Researcher: The target is a bacterial transcobalamin-like C-terminal domain-containing protein, and the binder is an 89-residue minibinder.

Target sequence: MDLVTVQITGGPSTSVAWTQGMNVQQAMELAYVAINNSQQFTYALQYYGSYGYLVMMINETYDSFFSSSAPYWYWELLVNGQPSSLGIDSEILNPGDEVTFQFSQYSANLHSKSSLQVKFDNQLKRD

Starting design: MYRVEIDLEANGKSVSFVVKVSQEEFESLRRHYEAYEASGGEDEEALTALVVKIILVIIRNGEVENYPEDKPKFKSPQALFSFFARLLR

Co-folded model of the target and the binder:
């Protein structure tokens, strides 16, 4: 039986049956059913249309992206220990994959010089 | 809608694009940018706050112009946050 693992750093870890074409969101749904205990695993998603879903809460711990100030904390998606470049509804899994959600601080690290330049155009444009 | 041009260079990588924003978002981005620039670009918390606000504007408005065709398209809020986090580390 092919399996994938859904794990929350510092929380539950469960394996669910893998099927071809399965994405992370589907694995989370199966993990919820398999754990069968909302006190051990529950989550909330916020939908942004063409951008898909943000995982805004796992186990009553909410991200803080909408806070007025730092520090910002969020649920980071890792697949096999590496940050995903896709969303939960786009990240397709292979047999044996480990999906990890880690509650991470979102912050810049200025070990190397970085520059961010922003130019503001006051002219209104209407499409 | 107002236009804000964003040019980010970090770790030998660069990305440039335009976001279209409401007047309220435009003024908020300007304030965050001014706070970041006032630090001479050395305030990590100010830079982080500015990047977070840029990302939130992107996902709320759904429009990004002039995004380079050779860079990954953003398909989730997680991907956006991860992309900018990697550029800044």
């Amino acid at each position: 039986m092919d399996l994938v693992t859904v794990q929350i750093t510092g929380g539950p870890s469960t394996s669910v049956a893998w099927t071809q074409g399965m994405n992370v969101q589907q694995a989370m749904e199966l993990a919820y059913v398999a754990i069968n205990n909302s006190q051990q695993f529950t989550y909330a998603l916020q939908y942004y249309g063409s951008y898909g879903y943000l995982v805004m809460m796992i186990n009553e711990t909410y991200d803080s992206f909408f806070s007025s100030s730092a520090p910002y904390w969020y649920w980071e998606l890792l697949v096999n220990g590496q940050p995903s470049s896709l969303g939960i509804d786009s990240e397709i899994l292979n047999p044996g994959d480990e999906v990890t959600f880690q509650f991470s601080q979102y912050s810049a690290n200025l070990h190397s010089k970085s520059s961010l330049q922003v130019k503001f155009d006051n002219q209104l444009k209407r499409d | 809608m107002y236009r804000v041009e964003i040019d980010l260079e970090a770790n030998g990588k660069s990305v440039s694009f335009v976001v279209k924003v409401s007047q309220e978002e435009f003024e908020s981005l300007r304030r965050h940018y001014e706070a970041y620039e006032a630090s001479g670009g050395e305030d990590e918390e100010a830079l982080t706050a500015l990047v977070v606000k840029i990302i939130l504007v992107i996902i709320r408005n759904g429009e990004v112009e002039n995004y380079p065709e050779d860079k990954p398209k953003f398909k989730s809020p997680q991907a956006l946050f991860s992309f900018f986090a990697r550029l800044l580390r």

How does it sit?

Modeller: Every structure and binding effect here is a computational prediction, not a measurement. The binder's first strand pairs with the target's strand from Ser115 to Lys119, and its first helix covers target Phe120. Its second and third helices lie against an aromatic-rich surface that includes target Tyr48, Tyr51, Phe65, Tyr72 and Tyr106.

Researcher: The first mutant changes leucine 88 to phenylalanine. This third-helix leucine rests on target Ala108 and shares a backbone hydrogen bond with target Asn109. What happens to affinity?

Modeller: Predicted affinity holds steady. Phenylalanine keeps both contacts, so the ring seems to add nothing useful. The starting design remains the working design.

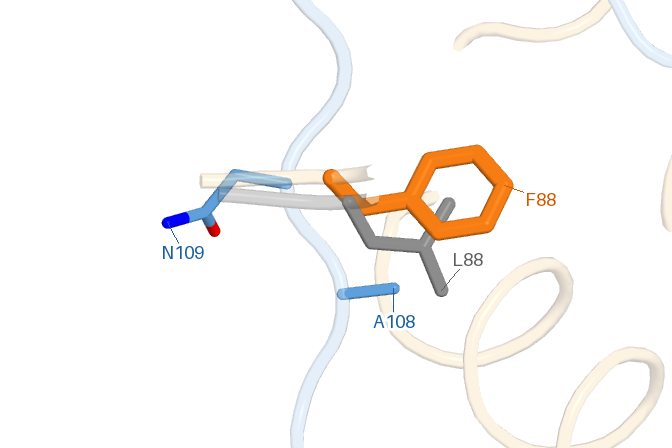
Leucine 88 to phenylalanine near target Ala108 and Asn109, with the old side chain gray, the new one orange and target residues blue. In every panel, a dashed line is a polar contact in that particular model; the description keeps to bonds found in a majority of the models.

Researcher: Leucine 8, on the first strand, lies against target Leu116. Tighter or looser binding after changing leucine 8 to tyrosine?

Modeller: Neither, really, in the prediction. Tyrosine covers the same residue, which apparently accepts either side chain. Leucine stays.

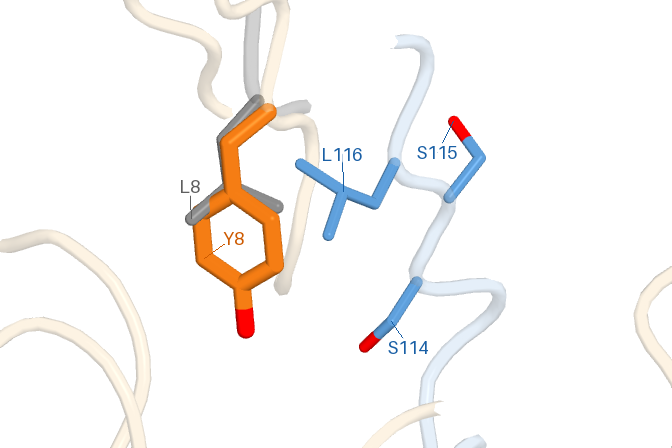
Leucine 8 to tyrosine, with target Ser114, Ser115 and Leu116.

Researcher: Its neighbour pairs with the backbone of target Ser115. Does changing glutamate 9 to glutamine make a better binder?

Modeller: No, it is predicted to be no different, and is not kept. The pairing persists, as expected for a bond that does not use the side chain.

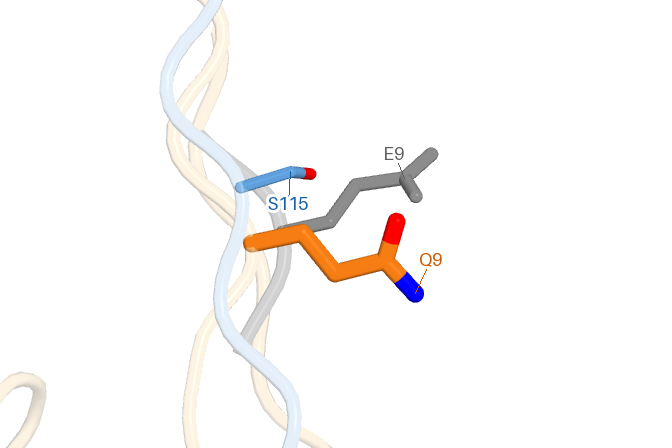
Glutamate 9 to glutamine beside target Ser115.

Researcher: Take valine 52 to alanine, leucine 56 to tryptophan and proline 77 to aspartate. The valine touches target Phe65, Tyr72 and Tyr106; the leucine, Phe65 and Phe66; the proline, Tyr48, Tyr51, Tyr53 and Leu54. Does binding survive intact?

Modeller: No, predicted binding weakens, and the mutant is dropped. No reliable pose emerges, so its contacts are unknown. Lost packing, added bulk or a charge among hydrophobic groups could each be responsible.

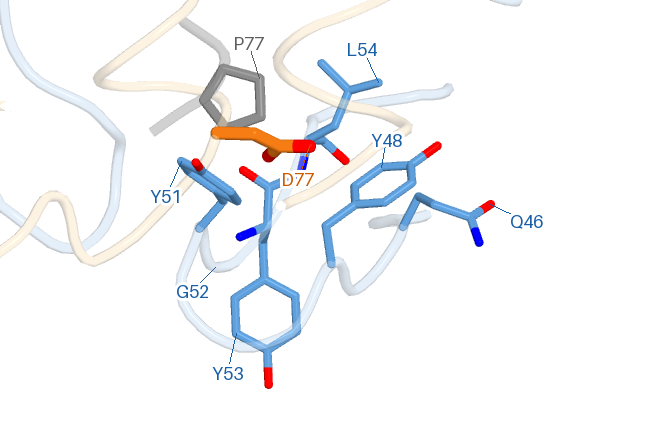
Proline 77 to aspartate, with target residues including Tyr48, Tyr51, Tyr53 and Leu54.

Researcher: Now aspartate 7 to tyrosine, valine 52 to glutamate and glutamate 63 to leucine. The aspartate pairs with target Gln117's backbone, the valine sits among those aromatics, and the loop glutamate has no lasting contact. Would these improve the binder?

Modeller: Probably not; the prediction looks worse, again without a trustworthy pose, so none is kept. Burying a charge at 52 is a plausible cost, though nothing isolates it.

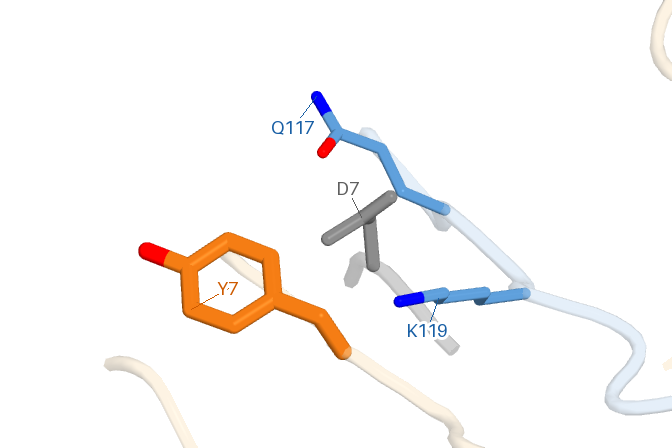
Aspartate 7 to tyrosine, with target Gln117 and Lys119.

Researcher: The binder's last residue only grazes target Ser107 and Asn109. What does changing arginine 89 to asparagine do to affinity?

Modeller: Computed affinity stays level. Asparagine hydrogen-bonds to the backbones of both residues, and its own backbone bonds to target His111. At an exposed chain end, such bonds may merely replace those to water. Arginine stays.

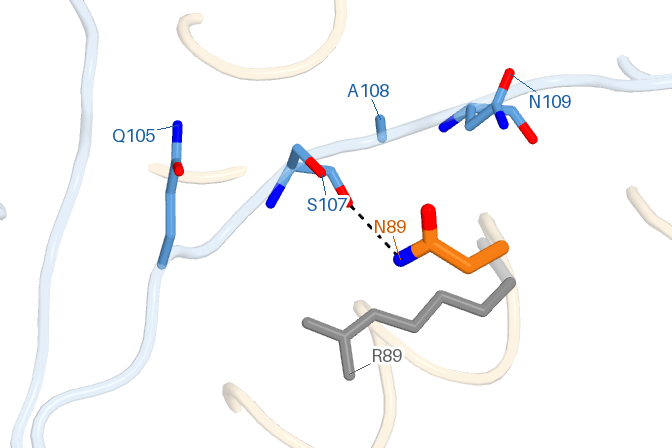
Arginine 89 to asparagine, with target Gln105, Ser107, Ala108 and Asn109.

Researcher: Consider arginine 3 to lysine, phenylalanine 26 to tyrosine and glutamine 78 to asparagine. The arginine makes a backbone bond and salt bridge with target Asp121, the first-helix phenylalanine touches target Phe120 and Asp121, and the third-helix glutamine meets target Leu54. Tighter or looser?

Modeller: Tighter, as modelled, and this becomes the working design. Lysine keeps the backbone bond without the salt bridge, tyrosine still covers Phe120, and asparagine only brushes Leu54. Binder Glu44 and Leu47 gain contacts with target Asn109, but the changed residues' own contacts do not explain the gain.

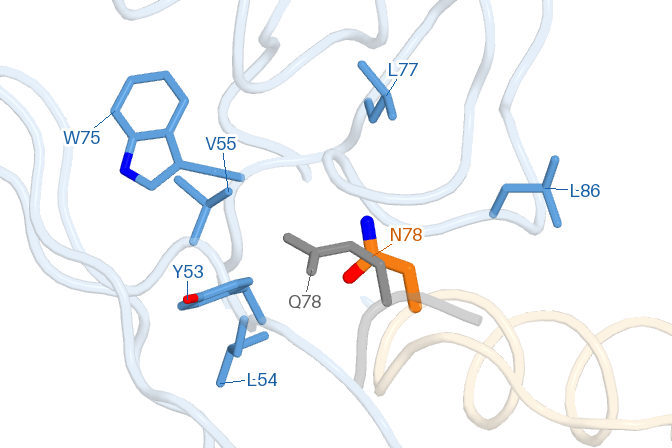
Glutamine 78 to asparagine, with target residues including Leu54, Val55 and Trp75.

Researcher: Alanine 85, in the third helix, hardly reaches target Tyr106. Is the binder better with alanine 85 to asparagine?

Modeller: Yes, it is predicted to be, and the change is carried forward. Asparagine lies against target Tyr74 and Tyr106, hydrogen-bonding to Tyr74 and the backbones of target Gln105 and Ser107. Its amide, both donor and acceptor, probably satisfies polar groups that alanine could not.

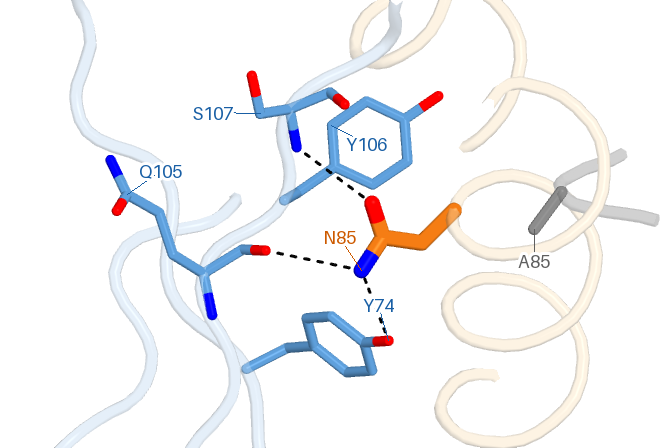
Alanine 85 to asparagine, with target Tyr74, Gln105, Tyr106 and Ser107.

Researcher: Arginine 89 now skims target Gln105, Asn109 and His111. Does binding come through arginine 89 to glutamine intact?

Modeller: No, modelled binding weakens, so arginine stays. Glutamine's backbone bonds to His111, while binder Asp7 loses a salt bridge to target Lys119 and binder Ile55 leaves target Phe65. The local contacts offer no clear cause.

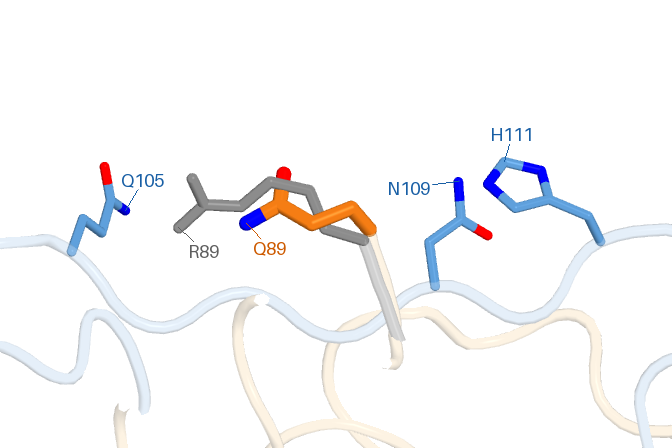
Arginine 89 to glutamine, with target Gln105, Asn109 and His111.

Researcher: Take lysine 3 to isoleucine, alanine 10 to glutamine and isoleucine 58 to glutamate. The lysine pairs with target Asp121, the alanine grazes target Lys113 and Ser114, and the second-helix isoleucine rests on target Tyr51. Would this mutant be better?

Modeller: Probably not; it looks far worse in the prediction and is discarded. The pose shifts, with binder Ile3 meeting target Arg126 instead, Gln10 touching Ser114 and Glu58 finding no steady partner. Disturbed strand pairing and lost hydrophobic cover on Tyr51 may both contribute.

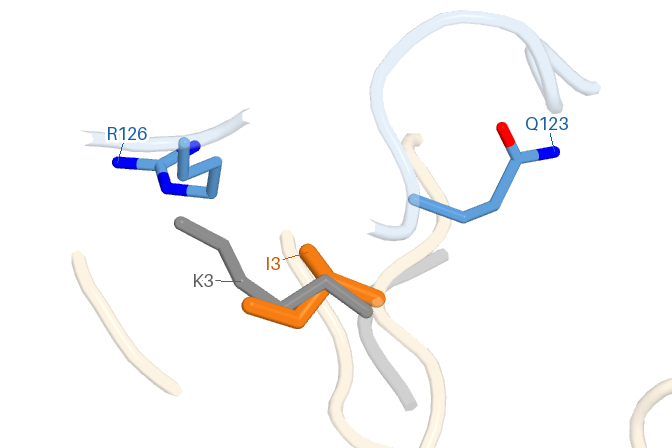
Lysine 3 to isoleucine near target Gln123 and Arg126, with the old binder laid onto the new pose.

Researcher: What happens to affinity with alanine 49 to lysine, isoleucine 59 to tyrosine and proline 77 to phenylalanine? The alanine just reaches target Tyr72, the isoleucine touches target Tyr48 and Tyr51, and the proline touches target Tyr48 and Leu54.

Modeller: Predicted affinity falls sharply, and the working design stands. No dependable pose is found. The new rings may crowd the area around Tyr48, but the lysine could also matter.

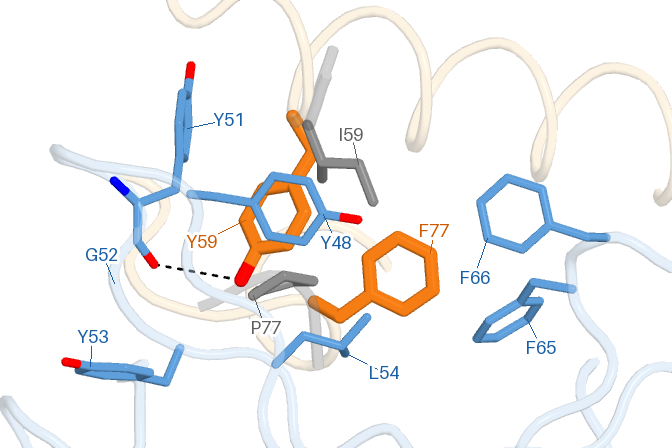
Isoleucine 59 to tyrosine and proline 77 to phenylalanine, with target residues including Tyr48, Tyr51 and Leu54.

Researcher: Consider lysine 3 to arginine, glutamate 9 to isoleucine and valine 51 to methionine. The first two pair with target Asp121 and Ser115, and the second-helix valine touches target Tyr106. Tighter or looser?

Modeller: Tighter, by prediction, and all three enter the working design. Both backbone pairings persist, while methionine reaches target Ala108 as well as Tyr106. Its flexible chain may fill that space better, and isoleucine generally suits strands, but the credit cannot be divided.

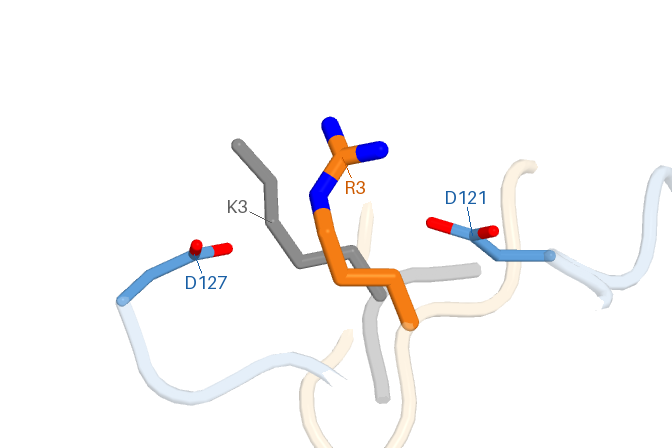
Lysine 3 to arginine, with target Asp121 and Asp127.

Researcher: Do tyrosine 2 to isoleucine, arginine 30 to methionine and glycine 62 to serine make a better binder? The tyrosine lies on target Leu124, the arginine on target Phe120, and the loop glycine brushes target Tyr51.

Modeller: No, a worse one in the model, so they are dropped. Methionine keeps Phe120 and serine meets Tyr51, but isoleucine scarcely touches Leu124. The strand pairing slips by two residues, with binder Glu5 moving from target Lys119 to Asp121, which may account for the loss.

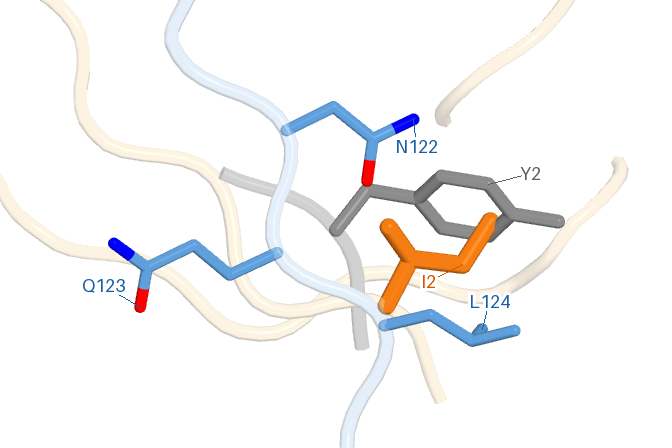
Tyrosine 2 to isoleucine, with target Asn122, Gln123 and Leu124.

Researcher: Take alanine 49 to aspartate, proline 68 to asparagine and phenylalanine 74 to methionine. The second-helix alanine touches target Tyr72. The others are in a loop, where the proline has no steady contact and the phenylalanine meets target Ser85. Does binding survive intact?

Modeller: Yes, and it is predicted to improve, giving a new working design. Aspartate nestles against target Ser69 and Tyr72, hydrogen-bonding to Tyr72 and the backbone of target Ala70. Methionine keeps Ser85, and asparagine still has no partner. The aspartate's bonds are a likely reason, though it is not tested alone.

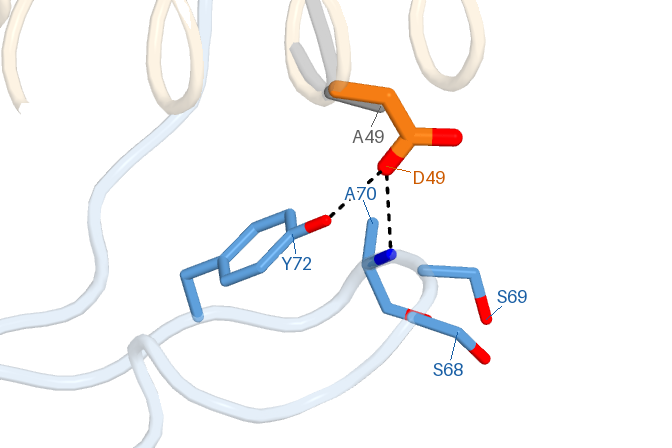
Alanine 49 to aspartate, with target Ser68, Ser69, Ala70 and Tyr72.

Researcher: Would serine 16 to isoleucine, glutamine 23 to glutamate and threonine 48 to serine help? The first two make no regular target contact. The second-helix threonine touches target Tyr72, Tyr106 and Ser107 and hydrogen-bonds to target Ala108's backbone.

Modeller: Probably not; predicted binding looks much worse, and the mutant is set aside. Serine keeps the hydrogen bond but loses the packing, which suggests threonine's methyl group matters. The other changes remain off the interface, though they could affect the fold.

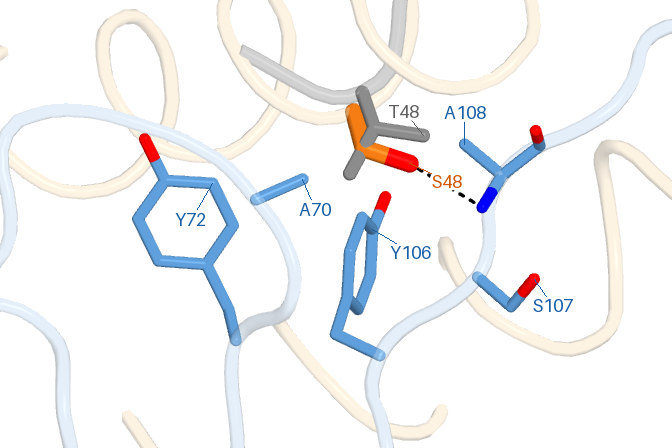
Threonine 48 to serine, with target Ala70, Tyr72, Tyr106, Ser107 and Ala108.

Researcher: What happens to affinity with valine 19 to glutamine, tyrosine 67 to glutamate and arginine 89 to glutamine? Only the arginine has steady contacts, bonding to target Ser107 and, through its backbone, His111.

Modeller: Predicted affinity is about the same, so none is kept. Binder Gln89 bonds to Ser107's backbone and retains His111, and the others stay clear of the target. The earlier cost of that glutamine seems to depend on the surrounding sequence.

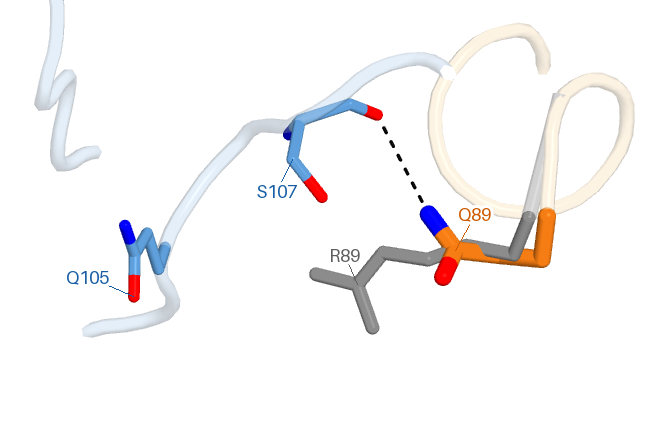
Arginine 89 to glutamine, with target Gln105 and Ser107.

Researcher: Which design is best overall?

Modeller: The one made by the mutant that introduces aspartate 49. It has a confidently modelled interface and is predicted to bind far better than the start. Its changed residues are Ile9, Tyr26, Asp49, Met51, Asn68, Met74, Asn78 and Asn85.

Final design: MYRVEIDLIANGKSVSFVVKVSQEEYESLRRHYEAYEASGGEDEEALTDLMVKIILVIIRNGEVENYNEDKPKMKSPNALFSFFNRLLR

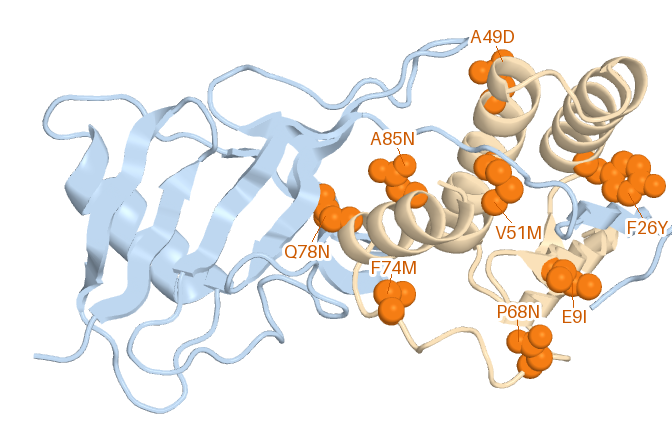
The whole final complex, with the target pale blue, the binder pale orange and side chains that differ from the start as orange spheres.

Researcher: So what does this target want from a binder?

Modeller: The predictions favor a strand held in register, with binder positions 3, 5, 7 and 9 pairing with target Asp121, Lys119, Gln117 and Ser115. Binder Tyr2 covers target Leu124, while binder Tyr26, Leu29, Arg30 and Tyr33 gather around target Phe120.

They also favor close packing on the target's aromatics: binder Thr48, Met51, Val52 and Phe81 around Tyr106, and binder Ile58, Ile59 and Pro77 around Tyr48 and Tyr51. Beside that packing, short polar side chains can reach the target's backbone. Binder Asn85 has the clearest support, since it helps alone, and Asp49 is a likely second.

They argue against charges at binder positions 52, 58 and 77, large rings at 56, 59 and 77, and trimming 48 or 52, though all that evidence comes from combined changes. Larger rings at 8 or 88 and extra hydrogen bonds at 89 bring no predicted gain.